# Side-chain replacements in a minibinder against YigI

The target is the medium/long-chain acyl-CoA thioesterase YigI from Alphaproteobacteria.

Target sequence: MTPEKRAQIRDSFARQGLMATLGATLDDLEPGQATIAAPITDRSSQQHGFAHAGLVFAIGDSAAGYAAMTLTGPAAEVLTAEMKINLLRPSQGESLIAFGRVLKPGRRLIVVVSEVWALTGGDRVHVAQLQGTIVPV

Starting binder sequence: GKEEILAIRATQEPPEEVQKLAAEYGVELDAEIQSMSQGGEVMYLTWMGLDDNDNYAFLYIVLDEDGDFFAALEVNGKIVTKDLN

This is the structural model for those sequences.
Amino acid sequence: MTPEKRAQIRDSFARQGLMATLGATLDDLEPGQATIAAPITDRSSQQHGFAHAGLVFAIGDSAAGYAAMTLTGPAAEVLTAEMKINLLRPSQGESLIAFGRVLKPGRRLIVVVSEVWALTGGDRVHVAQLQGTIVPV
Amino acid sequence: GKEEILAIRATQEPPEEVQKLAAEYGVELDAEIQSMSQGGEVMYLTWMGLDDNDNYAFLYIVLDEDGDFFAALEVNGKIVTKDLN
Repeated sequence: MTPEKRAQIRDSFARQGLMATLGATLDDLEPGQATIAAPITDRSSQQHGFAHAGLVFAIGDSAAGYAAMTLTGPAAEVLTAEMKINLLRPSQGESLIAFGRVLKPGRRLIVVVSEVWALTGGDRVHVAQLQGTIVPV
Repeated sequence: GKEEILAIRATQEPPEEVQKLAAEYGVELDAEIQSMSQGGEVMYLTWMGLDDNDNYAFLYIVLDEDGDFFAALEVNGKIVTKDLN
């Protein structure tokens, strides 16, 4: 991945108002992979104090989208065409981390997955799995 | 191809070579397909499962827009792919 493409992706992430609202960070970018973390806060929790499924989806979807974007041409950006989420366990912890990965880079459609883990101290719990299709634009 | 993925959808049974792949990684899959999706010309089938340590596992069988047909097994942070063409 070129330095120019890496900078494009980091600029795209910085311009997402929702990521700023959620306190999310783009922690890693490699070809076909992206890592996004976010704290679980009062503003992103649901009525029982777990992370809202919306927070889980937002970072899971974005990590998958940026994973796909690492494999696109220099000017291309991406949009999610569809994304399914399995909510596996309560999203309980201090923060979430999403690992987005490309399964198959097609010409017009990119097949992706993303896994989301809840973190407490040194412990990790697999709380969600996403699978979807990303469109370069 | 398309005929094969539709047959798998109808029987809800992954190909024998894919079942062997799951077994190699200690993964017991659900008997039923947990989800199906079509994003444009991409089709995929998803099973959920557990490995020997109760980690969640996922098997994807995918037909992409170019006609490439493959399986991907994800367990404990590792993805293994297998060509089905």

All structures and binding effects here are model predictions, and experiments might show something different.

## Tyrosine 56 to tryptophan and phenylalanine 58 to tyrosine

Both replacements enlarge aromatic side chains on the binder's fourth strand. Tyr56 lies against the target's Leu88, Arg89 and His126, and Phe58 against its Leu88 and Gln129.

Predicted affinity is lower, so the starting design remains the baseline. The model cannot place this mutant reliably. Crowding near target Leu88 is plausible, but neither replacement can be singled out.

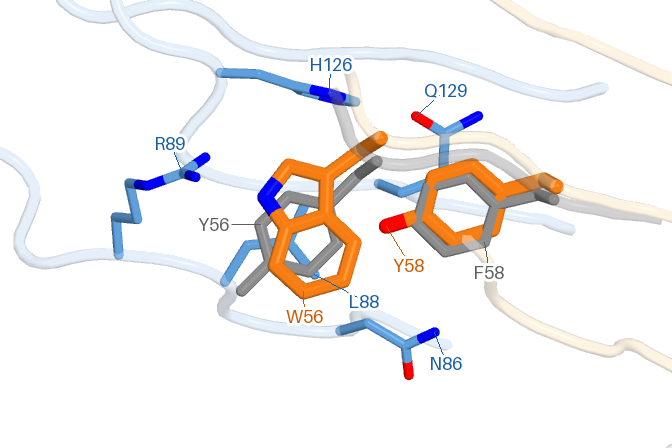
Tyrosine 56 to tryptophan and phenylalanine 58 to tyrosine, with old side chains gray, new ones orange, and target Asn86, Leu88, Arg89, His126 and Gln129 blue. Each close-up shows one of several predicted models, with close polar atoms joined by dashes; the text counts only contacts that most of the models share.

## Glycine 39 to valine

Gly39, on the binder's second strand, only grazes the target's Glu82, Leu109 and Thr133.

Valine is predicted to strengthen binding greatly, and this mutant becomes the baseline. Val39 rests against target Glu82 and Thr133, although binder Glu41 loses its salt bridge to target Arg108. Valine probably fills space that glycine leaves empty, and its beta-branched shape also suits a strand.

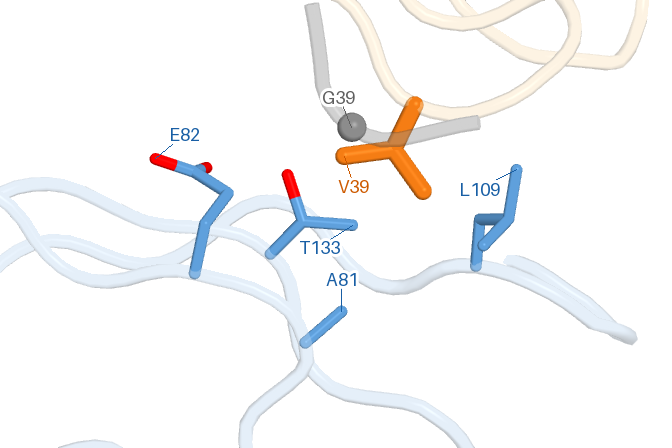
Glycine 39 to valine, beside target Ala81, Glu82, Leu109 and Thr133.

## Serine 35 to arginine

On the same strand, the binder's Ser35 touches target Lys84.

The mutant is far less likely to bind, by the model, and is dropped. No dependable bound arrangement emerges. A long, positive side chain beside a lysine could cause both crowding and repulsion.

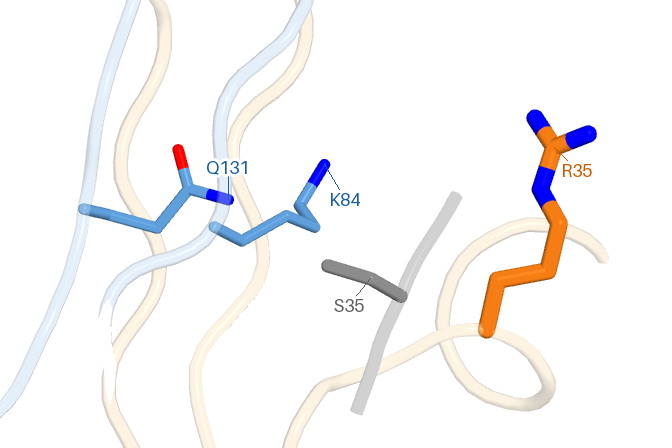
Serine 35 to arginine, overlaid on the baseline's pose, with target Lys84 and Gln131.

## Glycine 1 to aspartate

Gly1, at the binder's amino terminus, has no lasting contact with the target.

The replacement is predicted to be harmless, but brings no gain and is not kept. Aspartate finds no steady partner either, which probably explains why its charge matters so little.

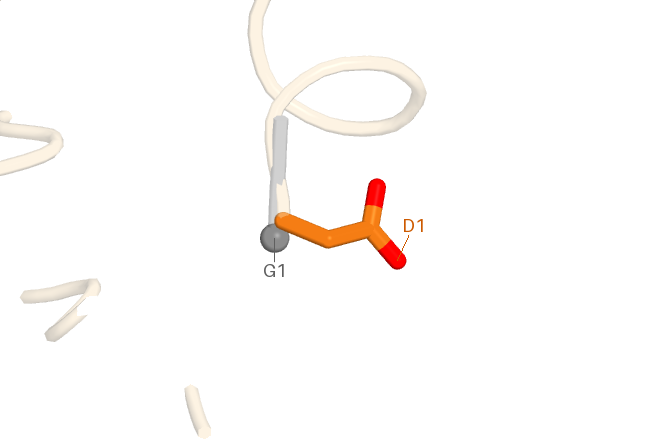
Glycine 1 to aspartate, with no target residue near enough to draw.

## Glutamate 41 to glutamine

In the baseline, the binder's loop residue Glu41 just brushes target Leu109.

Predicted affinity is about the same, and glutamate stays. Gln41 makes no persistent contact, while elsewhere binder Glu74 gains a salt bridge to target Arg101. Since the baseline already lacks the Glu41 salt bridge, there is presumably little to lose with this charge.

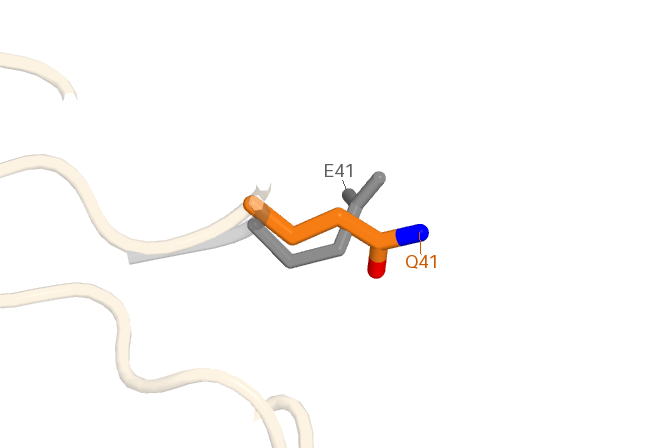
Glutamate 41 to glutamine, with no target residue within drawing range.

## Valine 39 to arginine and glutamate 65 to aspartate

Binder Val39 contacts target Glu82 and Thr133. Glu65, in a binder loop, lies against the target's Gly106, Arg108 and Leu109 and hydrogen-bonds to the backbone of its Arg107, Arg108 and Leu109.

Together the replacements are predicted to weaken binding, and neither is kept. Arg39 meets target Ala81 and Leu109 in place of valine's partners. Asp65 retains the backbone bonds but packs only against target Gly106. Lost packing at either site could be responsible.

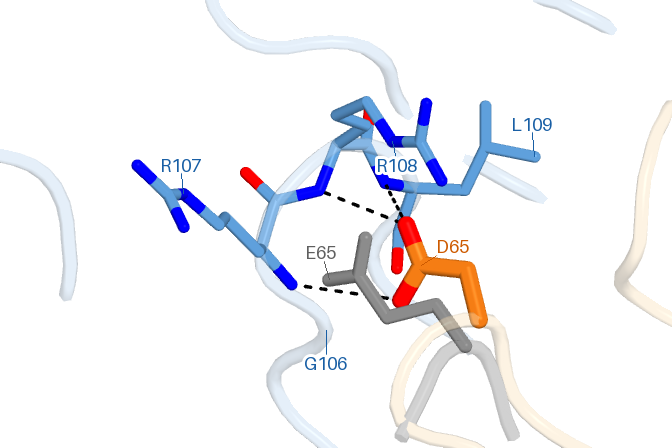
Glutamate 65 to aspartate, beside target Gly106, Arg107, Arg108 and Leu109.

## Aspartate 68 to glutamine and glutamate 74 to serine

Both positions are on the binder's fifth strand. Asp68 forms a salt bridge with target Lys104. Glu74 hydrogen-bonds to target Gln129 but also presses against target Glu115, another negative residue.

Predicted affinity is higher, and both replacements enter the baseline. Ser74 hydrogen-bonds to target Glu115 and Gln129, while Gln68 still touches target Lys104 and bonds to the backbone of target Pro105. Lys104 also trades its salt bridge with binder Asp64 for one with binder Asp83. Turning a repulsion into a hydrogen bond is an appealing explanation, though the paired change leaves each replacement's share unknown.

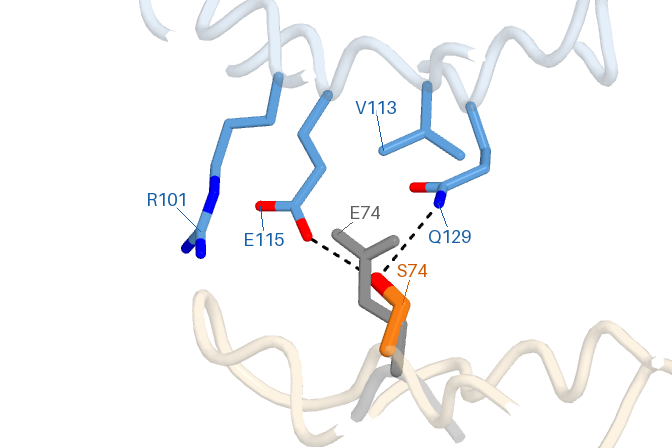
Glutamate 74 to serine, among target Arg101, Val113, Glu115 and Gln129.

## Phenylalanine 58 to threonine

The binder's Phe58 ring now spans target Asn86, Leu88 and Gln129.

Threonine is predicted to be harmful, so phenylalanine stays. Thr58 scarcely reaches Gln129 and misses the other two. Although threonine suits a strand, it seems too small to cover this patch, and new hydrogen bonds elsewhere apparently do not compensate.

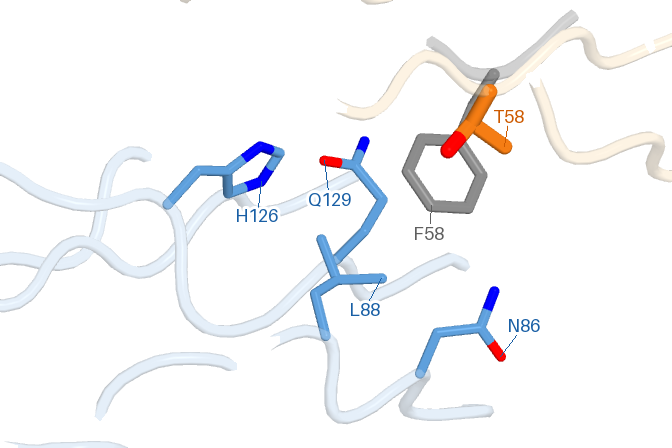
Phenylalanine 58 to threonine, with target Asn86, Leu88, His126 and Gln129.

## Tyrosine 44 to valine

Tyr44, on the binder's third strand, touches the target's Glu82, Val111 and Gln131 and hydrogen-bonds to that glutamate.

By the model, this mutant is much more likely to bind, and it becomes the baseline. Val44 keeps the contacts with Val111 and Gln131, and binder Ser37 now supplies a hydrogen bond to target Glu82. A compact, strand-favoring residue may let the surfaces fit more comfortably, even though it touches less of the target itself.

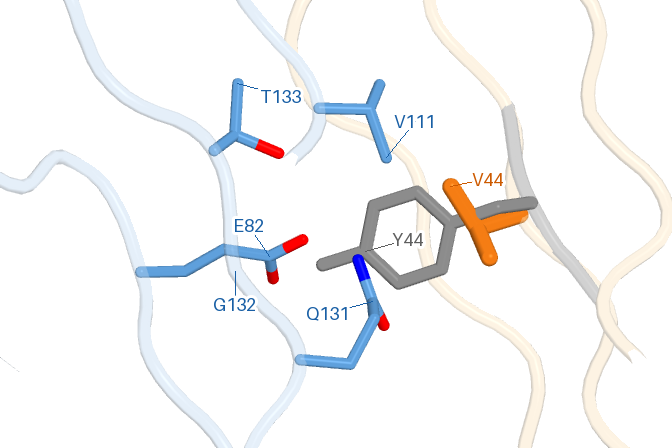
Tyrosine 44 to valine, with target Glu82, Val111, Gln131 and Thr133.

## Valine 39 to glycine

This replacement removes the binder side chain that meets target Glu82 and Thr133, now with Val44 present.

Predicted affinity is lower, and valine is retained. Glycine loses both contacts and only skims target Leu109. This agrees with the earlier comparison of the two residues, suggesting that valine's packing remains useful in the new background.

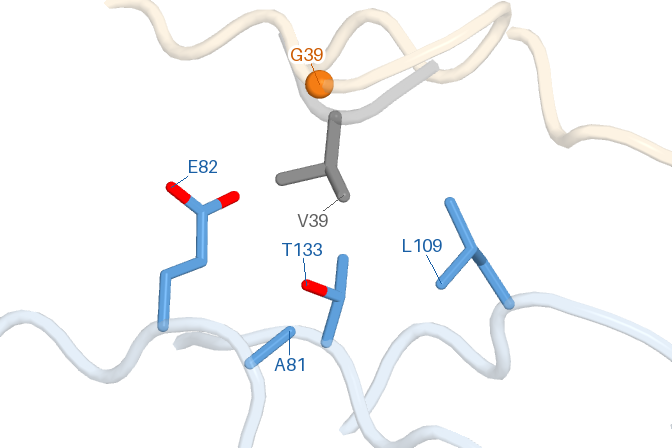
Valine 39 to glycine, near target Ala81, Glu82, Leu109 and Thr133.

## Tyrosine 56 to alanine

In this baseline, binder Tyr56 leans on target Leu88 and Arg89.

Removing the ring is predicted to be harmless, and the baseline stands. Ala56 still reaches Leu88. Elsewhere, binder Val62 gains contact with target Val111, while binder Asp66 loses its salt bridge to target Arg107. The ring appears dispensable, unlike the one at binder position 58.

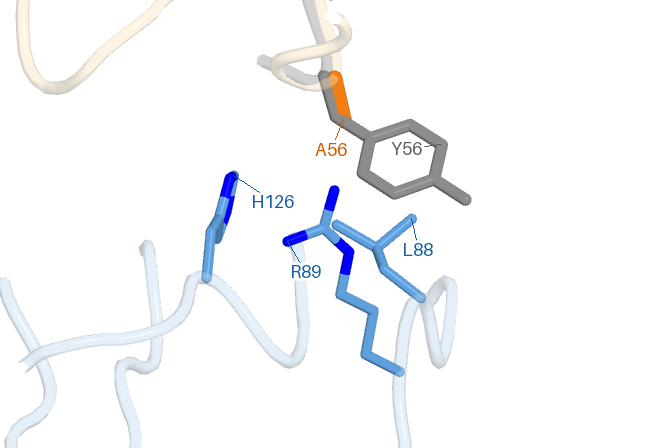
Tyrosine 56 to alanine, beside target Leu88, Arg89 and His126.

## Glutamine 34 to phenylalanine and glutamate 65 to glutamine

Gln34, on the binder's second strand, hydrogen-bonds to target Lys84. Binder Glu65 sits against target Arg108 and Leu109 and bonds to the latter's backbone.

The pair is predicted to weaken binding and is set aside. Phe34 touches target Asn86 and Gln65 preserves the loop packing, but both hydrogen bonds disappear. Binder Phe58 also loses touch with Asn86. The new ring may disturb its neighbors, or a neutral amide may hold the target backbone less well than a carboxylate; this mutant cannot separate the two.

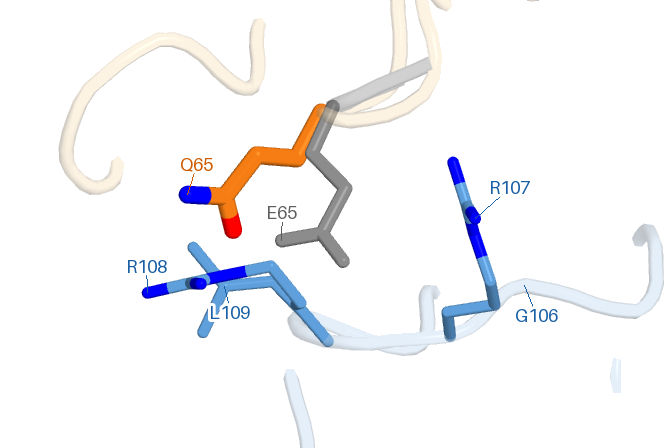
Glutamate 65 to glutamine, with target Gly106, Arg107, Arg108 and Leu109.

## Aspartate 54 to glutamine

Asp54, on the binder's fourth strand, makes a backbone hydrogen bond to target Arg89.

Predicted affinity is essentially unchanged, so aspartate remains. Gln54 makes the same bond, as is reasonable for a contact that uses the main chain.

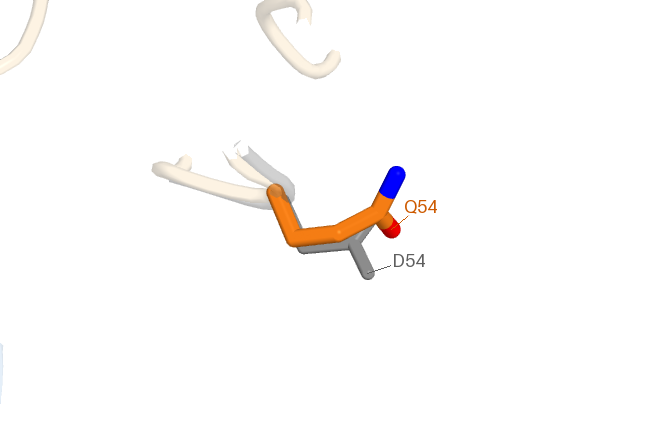
Aspartate 54 to glutamine, with no target residue close enough to show.

## Valine 39 to proline

The binder's Val39 sits within a strand, against target Glu82 and Thr133.

Proline is predicted to be harmful and is not adopted. It touches the same two residues, so its partners do not explain the result. Proline lacks a backbone amide hydrogen and may strain the strand; the salt bridge from binder Asp66 to target Arg107 is also lost.

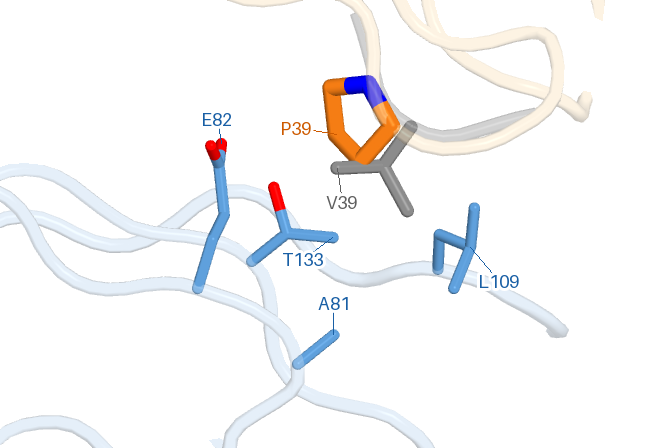
Valine 39 to proline, among target Ala81, Glu82, Leu109 and Thr133.

## Aspartate 54 to serine

Here a small, neutral residue replaces binder Asp54, whose backbone bonds to target Arg89.

The model finds this mutant about as likely to bind as the baseline, which is retained. The backbone bond persists with serine, as with glutamine, suggesting that the side chain contributes little.

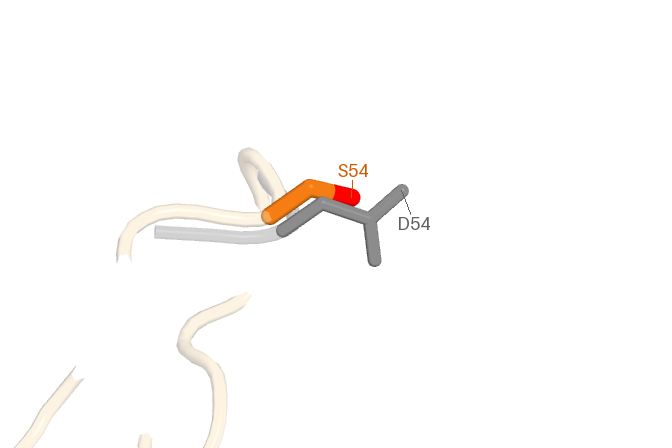
Aspartate 54 to serine, with no target residue near enough to appear.

## Valine 39 to isoleucine and glutamate 65 to aspartate

Binder Val39 meets target Glu82 and Thr133, while binder Glu65 lies along target Arg108 and Leu109, bonding to the leucine's backbone.

Predicted affinity stays level, and neither replacement is carried forward. Ile39 keeps valine's partners. Asp65 keeps the backbone bond and forms a salt bridge with target Arg108, while binder Ser37 loses its bond to target Glu82. Both conservative changes seem tolerated, though they could offset each other. This points toward arginine as the trouble in the earlier Asp65 pair, but the baselines differ.

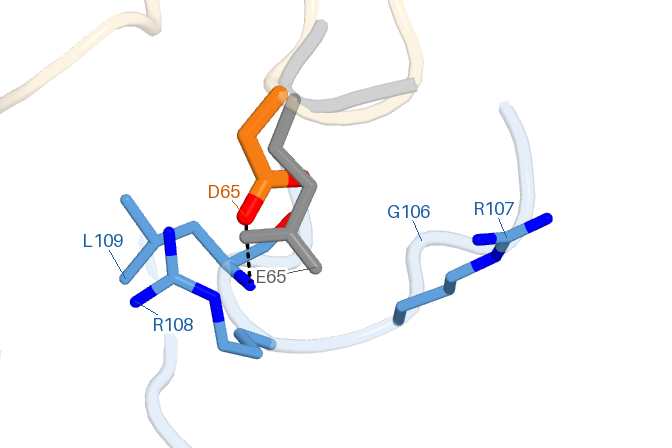
Glutamate 65 to aspartate, next to target Gly106, Arg107, Arg108 and Leu109.

## The design with Val39, Val44, Gln68 and Ser74

The best-ranked design combines glycine 39 to valine, tyrosine 44 to valine, aspartate 68 to glutamine and glutamate 74 to serine. Its predicted affinity is much higher than the starting design's, and the model is confident in its interface.

Final binder sequence: GKEEILAIRATQEPPEEVQKLAAEYGVELDAEIQSMSQVGEVMVLTWMGLDDNDNYAFLYIVLDEDGQFFAALSVNGKIVTKDLN

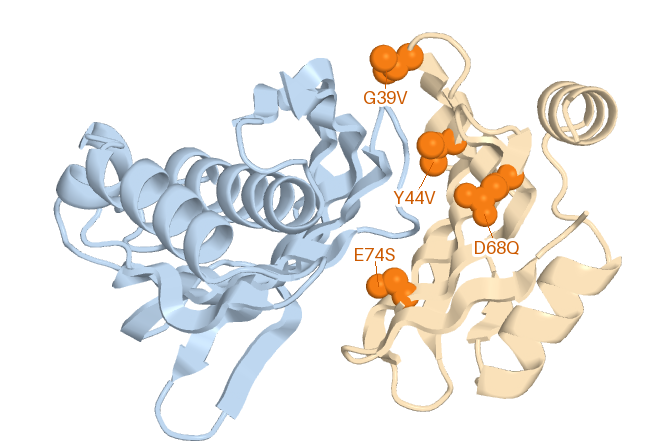
The whole complex, with the target pale blue, the binder pale orange and side chains that differ from the start as orange spheres.

## What YigI wants from a binder

The predictions favor binder strands whose hydrophobic side chains are sized to each site. They prefer a beta-branched residue at position 39 against target Glu82 and Thr133, valine over tyrosine at 44 against target Val111 and Gln131, and phenylalanine at 58 across target Asn86, Leu88 and Gln129. The binder's Tyr60, Phe70, Ala72 and Ile79 gather around target Leu103, though no mutant tests them.

Among the binder's polar positions, the model favors Ser74, facing target Glu115, together with Gln68. Either acidic residue at 65 preserves hydrogen bonding to the backbone of target Leu109, and small Ser35 suits the space beside target Lys84. Binder positions 1, 41 and 54 tolerate the replacements tried, and 56 accepts alanine.

The predictions argue against arginine at binder position 35, glycine or proline at 39, and threonine at 58. They also disfavor Trp56 with Tyr58, Arg39 with Asp65, and Phe34 with Gln65, each judged only as a pair.